# Interface mutations in a minibinder against a PqqD family protein

The target was a PqqD family protein from Bacillaceae.

Target sequence: MNVKYVQRDQCEATQLEDEWVILDTHLYTITKLNEVGGFCWSLLTQPRSLDMLVQAVTDKYNAKSSIETVQQDVENFLSDLISYGLLEHAS

Starting minibinder: GPLEEIYELAKELENYGFVLQSLTEDEDGYIVFIAKSVDPKELDILLRAENLEKLIIFIKIMIDYIKRQ

Predicted structure:
Amino acid sequence: MNVKYVQRDQCEATQLEDEWVILDTHLYTITKLNEVGGFCWSLLTQPRSLDMLVQAVTDKYNAKSSIETVQQDVENFLSDLISYGLLEHAS
Amino acid sequence: GPLEEIYELAKELENYGFVLQSLTEDEDGYIVFIAKSVDPKELDILLRAENLEKLIIFIKIMIDYIKRQ
């Protein structure tokens, strides 16, 4: 059973060139994401599993990194944003 | 310069009930801006930016949001 993730409500995203800035309107904080993180964030308007995000990143960026490296990076991204309260689990 | 602009933005935040509490540099070189709400039931603003120019952008984003409320 794969866990799915989705954006928490009360966030506003602004794109600055190839970076994304997420305003948490509940906590009055700002989180900056790089281009790949912003891409993942944009997909998380709908519930997505780790595998779905890894596949999407690999497909979009024609990754030079191994799939295991991409998977670890996406796992870290999801873990960080859960800990910041920007993502929540979906079922 | 950028520092003067930050203090001008902090003064603008006072119109919305937020008073600059601290503007510091942490050990990693990031600039940390904290503006305390005068309403004890409201959360404080906490921004961490890699430099003064980025901090200015973050403060403006926050002010624009507050204006829309």

All structures and effects on binding here are computed predictions, plausible guesses rather than measurements.

## M62R

Binder M62, on helix 2, rested against target L23 and Y28. The M62R mutant was predicted to bind less avidly than the starting design, which remained the incumbent. It could not be placed on the target with confidence, probably because a charged side chain is costly to bury against a leucine and an aromatic ring.

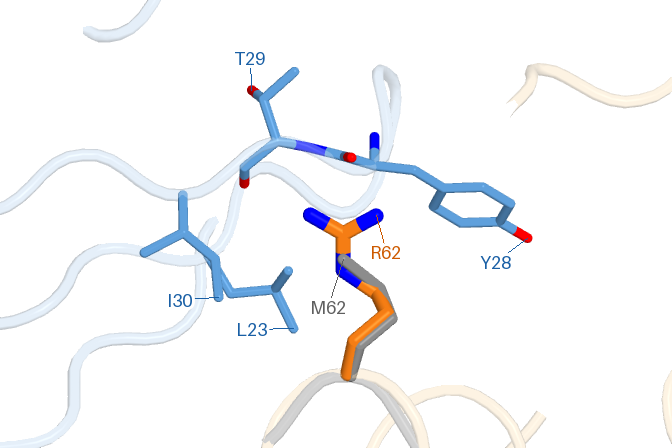
M62R laid onto the incumbent's pose, with the old side chain in gray, the new one in orange, and target L23, Y28, T29 and I30 in blue. The close-ups each come from a single predicted structure, whose polar contacts are dashed; a bond that most other predictions lack is treated as absent in the text.

## L46Y/Y65N

Binder L46, on strand 3, shared a backbone hydrogen bond with target Y28, while Y65 on helix 2 touched target E12, L23 and T25. The modelled interface of L46Y/Y65N came out worse than the incumbent's, with no reliable binding mode. A small, polar asparagine presumably covered less surface than the ring had, though either mutation could have been responsible.

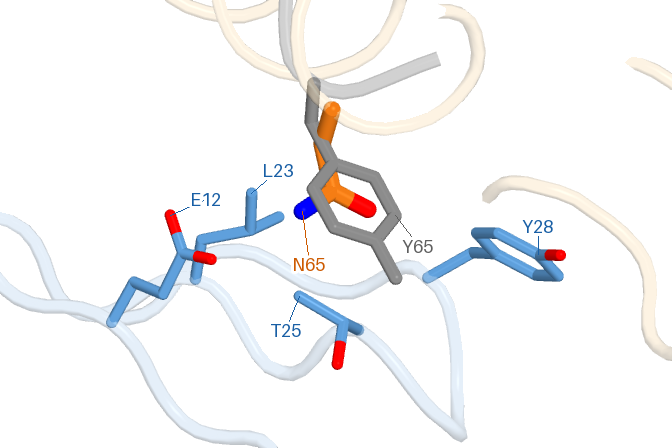
Y65N with target E12, L23, T25 and Y28.

## I45M/F58D

Binder I45, on strand 3, touched target Y28, and F58 on helix 2 lay over target V21 and I30. I45M/F58D likely made a looser binder than the incumbent, and its predicted placement was uncertain. I suspect the aspartate, which would have brought a charge to two hydrophobic residues, but it was not tested alone.

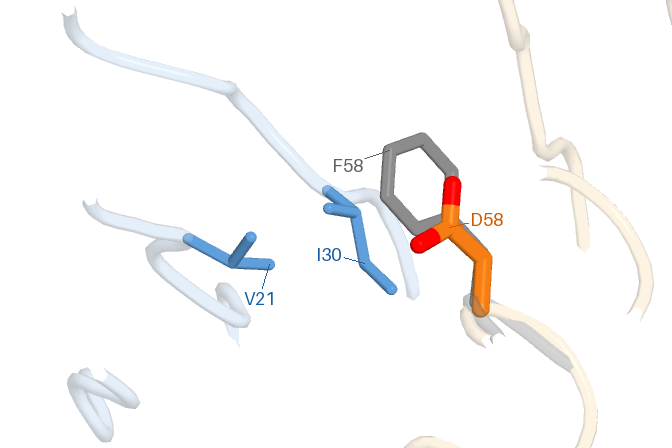
F58D laid onto the incumbent's pose, with target V21 and I30.

## I45L/F58Y

The same two binder positions changed here, I45 beside target Y28 and F58 over target V21 and I30. My guess from the prediction is that I45L/F58Y left binding about unchanged, and the incumbent stayed. Both new residues kept the old partners. Apparently leucine supplied similar hydrophobic bulk, and tyrosine preserved the ring with room for its hydroxyl.

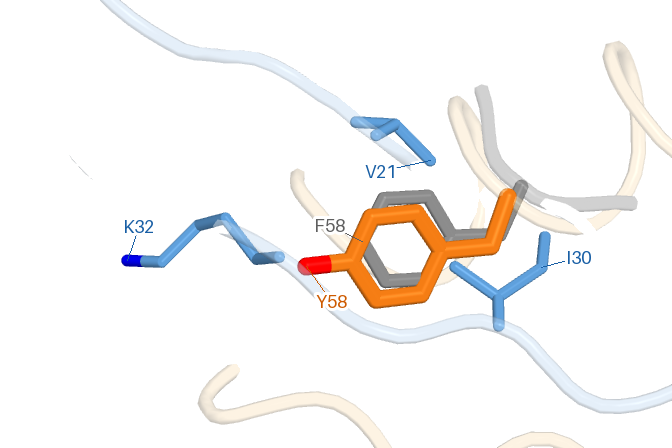
F58Y with target V21, I30 and K32.

## I45Y/I61H

This variant replaced binder I45, next to target Y28, and I61, which reached from helix 2 to target I30. The I45Y/I61H mutant was expected to bind less avidly than the incumbent. No dependable complex emerged. Histidine may have been too polar for its spot, or tyrosine too bulky for the strand position.

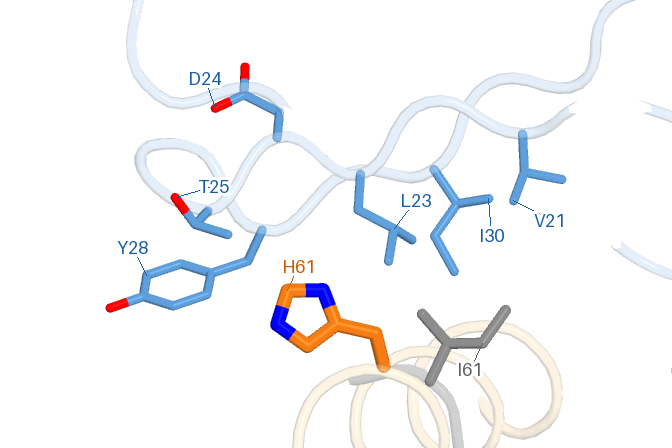
I61H with target V21, L23, D24, T25, Y28 and I30.

## L46T

Binder L46 met target Y28 through a hydrogen bond between their backbones. With L46T, the computed interface was better than the incumbent's, and the mutation was carried forward. T46 made the same bond, so the contacts did not explain the gain. One possibility is that threonine, a β-branched residue well suited to strands, steadied the backbone where it paired with the target.

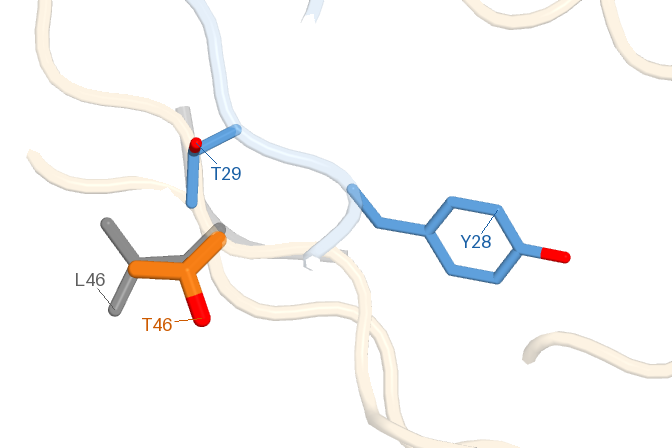
L46T with target Y28 and T29.

## F58I

In the new incumbent, binder F58 still covered target V21 and I30. F58I was predicted to make a far looser binder, with no trustworthy position on the target. Since this was a single mutation, hydrophobicity alone seemed insufficient here. Isoleucine is shorter and branches near the backbone, so it probably could not replace the ring's reach and flat face.

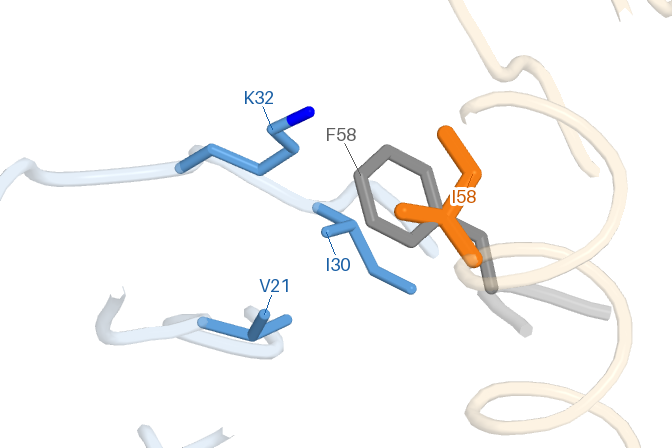
F58I with target V21, I30 and K32.

## F58H/Y65E

Two aromatic residues on binder helix 2 changed together: F58, against target V21 and I30, and Y65, against target E12, L23 and T25. I read the prediction as F58H/Y65E weakening binding greatly, and the arrangement of the complex was unresolved. Histidine is more polar than phenylalanine, and glutamate could have repelled target E12. Both may have contributed.

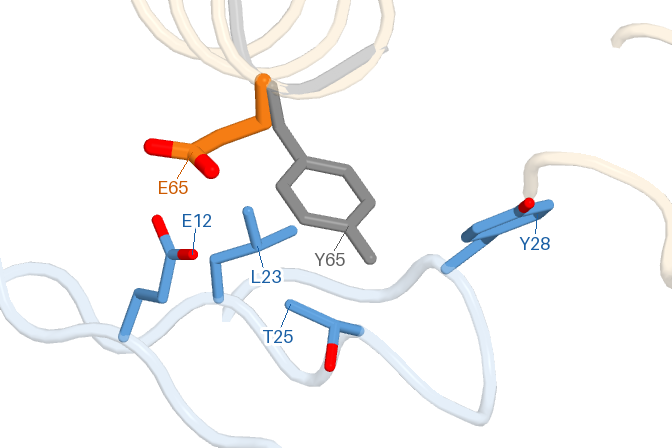
Y65E laid onto the incumbent's pose, with target E12, L23, T25 and Y28.

## E42L/T46L

Binder E42, in a loop, leaned on target Y28 and hydrogen-bonded to it, while binder T46 bonded to that residue's backbone. The E42L/T46L mutant was predicted to bind less avidly than the incumbent. L42 found no lasting partner, whereas L46 retained the backbone bond. Undoing the helpful threonine probably explained at least some of the decline, leaving the separate cost of losing E42 unclear.

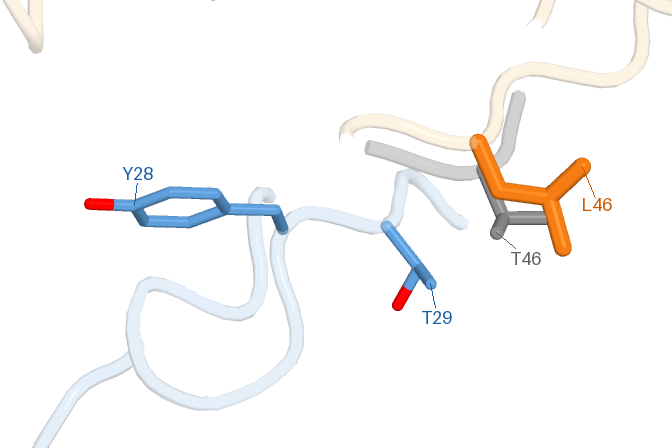
T46L with target Y28 and T29.

## E50W/R68Y

Binder E50, in a loop, formed a salt bridge with target K32, and R68 on helix 2 formed another with target E12. The modelled interface of E50W/R68Y was far worse than the incumbent's, and its geometry was unreliable. Neutral aromatics cannot form those bridges, so the variant plausibly lost an anchor on each side of the hydrophobic patch.

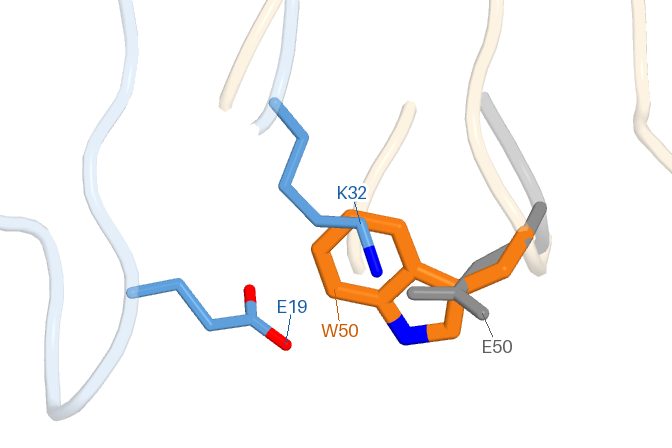
E50W with target E19 and K32.

## L43A/Y65F

Binder L43, in a loop, touched target L27, and binder Y65 sat against target E12, L23 and T25. L43A/Y65F was predicted to make a far tighter binder, and this variant became the incumbent.

Both new residues kept the old partners and also reached target Y28, while binder M62 picked up target I30. A smaller loop residue may have let the binder settle closer, or removing the hydroxyl may have eased the ring's fit. This variant could not separate the two.

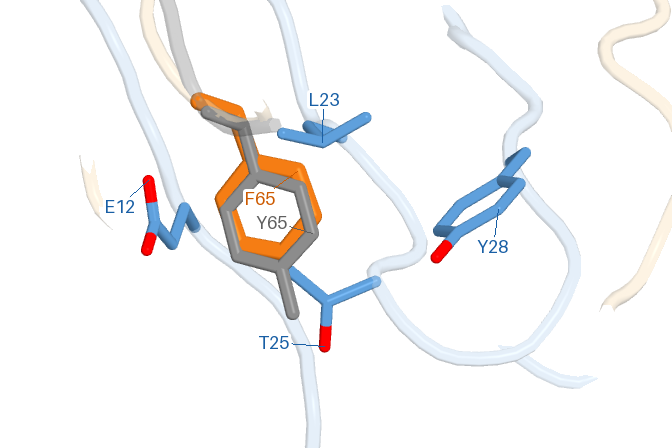
Y65F with target E12, L23, T25 and Y28.

## R68I

Binder R68 paired with target E12 from near the end of helix 2. Going by the prediction, R68I weakened binding sharply. I68 held no consistent contact with the target, and binder F58 also lost touch with target V21. That suggested the salt bridge helped seat the helix, beyond providing local attraction.

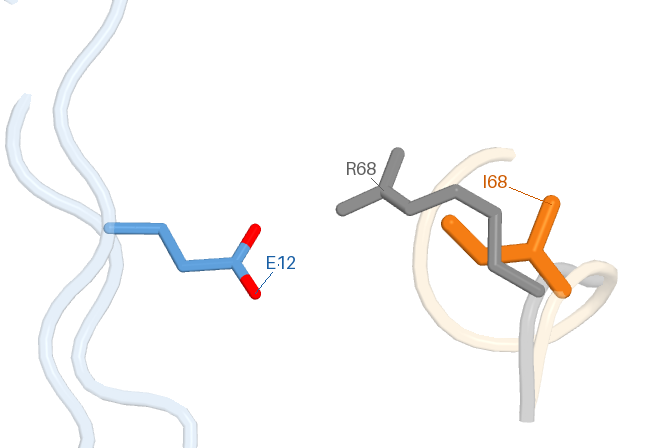
R68I with target E12.

## K54E/F65Y

Binder K54, on helix 2, bridged to target E19 but also lay near the like charge of target K32. Binder F65 touched target E12, L23, T25 and Y28. The K54E/F65Y mutant was expected to bind more avidly than the incumbent, and replaced it.

E54 rested against target K32 and formed a salt bridge with it, while Y65 kept the phenylalanine's partners. Turning repulsion into attraction seemed the likeliest benefit, even without the bridge to target E19, although K54E was not isolated. The contact from binder position 65 to target Y28 evidently did not require phenylalanine.

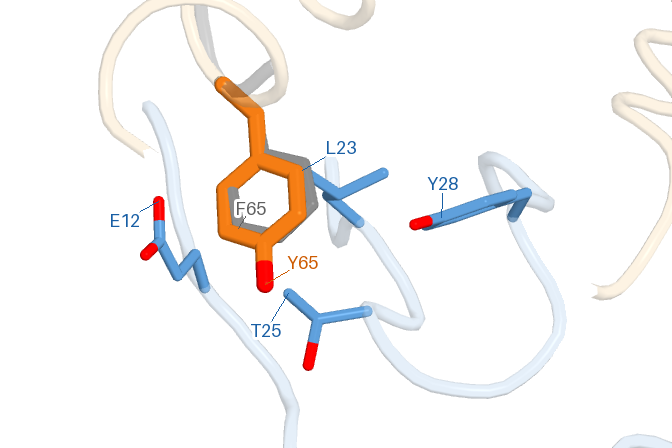
F65Y with target E12, L23, T25 and Y28.

## F58M

Binder F58 spanned target V21 and I30. The computed interface of F58M was worse than the incumbent's. Methionine still reached target I30 but lost V21, probably because a slender, flexible chain covered that patch less fully than a ring.

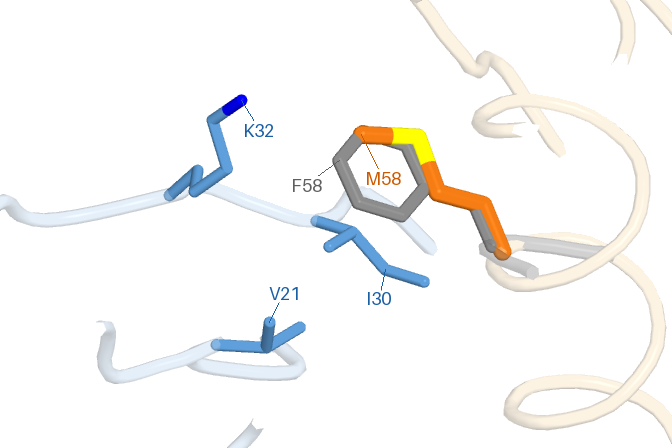
F58M with target V21, I30 and K32.

## E50F/Y65G

Binder E50 bridged to target K32, and binder Y65 covered target E12, L23, T25 and Y28. In the prediction, E50F/Y65G made a looser binder than the incumbent.

F50 had no stable partner, and G65 only grazed target E12 and L23. Binder E54 no longer nestled against target K32, and binder F58 lost target V21. Binder I61, M62 and I66 gained contacts with target L23, T29 and Y28, respectively. The helix may have shifted without making up for the missing ring and salt bridge.

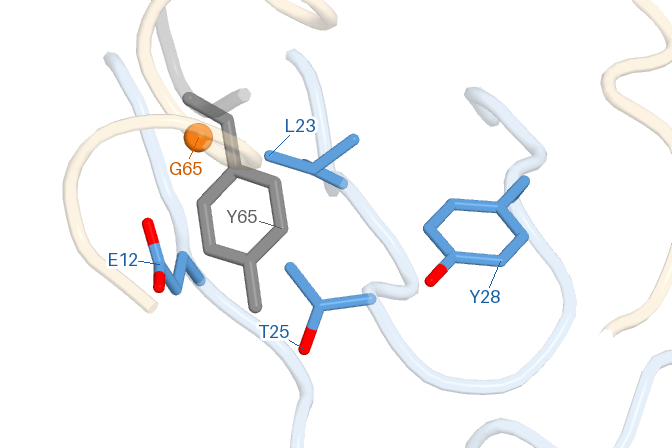
Y65G with target E12, L23, T25 and Y28.

## F18L/F58V

Binder F18, on strand 1, touched target Y28, and binder F58 lay across target V21 and I30. My reading of the prediction is that F18L/F58V weakened binding severely. No convincing docking arrangement appeared. Valine probably shared isoleucine's shortcomings at position 58, though losing the F18 ring may have added to the damage.

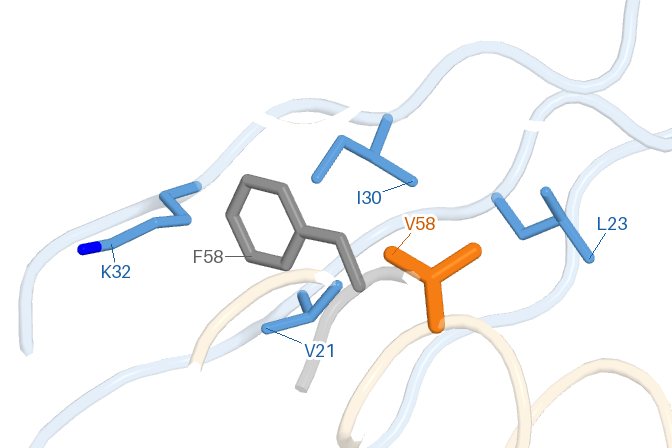
F58V with target V21, L23, I30 and K32.

## The final design and what this target favors

The best design was the incumbent established by K54E/F65Y. It differed from the start by L43A/L46T/K54E, was predicted to bind far better, and had a confidently modelled interface.

Final sequence: GPLEEIYELAKELENYGFVLQSLTEDEDGYIVFIAKSVDPKEADITLRAENLEELIIFIKIMIDYIKRQ

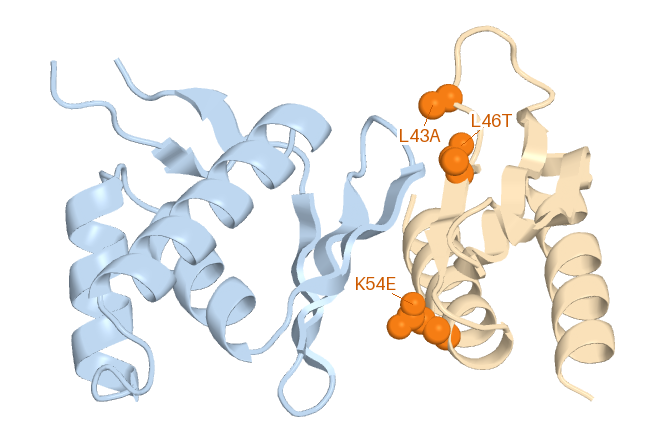
The final complex, with the target in pale blue, the binder in pale orange, and the side chains changed by L43A/L46T/K54E as orange spheres.

The predictions favored a hydrophobic face on binder helix 2, made of F58, I61, M62 and Y65, covering target V21, L23, Y28 and I30. Binder positions 58 and 65 each accepted phenylalanine or tyrosine. Complementary charges flanked that face, with binder R68 opposite target E12, and binder E50 and E54 opposite target K32.

Around target Y28, the favored binder had F18, E42 and an aliphatic residue at 45, with threonine preferred to leucine for the backbone pairing at 46. It also had a small alanine at 43 beside target L27, though that mutation was never tested alone.

The predictions argued most directly against aliphatic replacements at binder position 58, arginine at 62 and removing the charge at 68. Paired mutations also suggested keeping bulky aromatics away from 50, and avoiding small or strongly polar residues at 58, 61 and 65.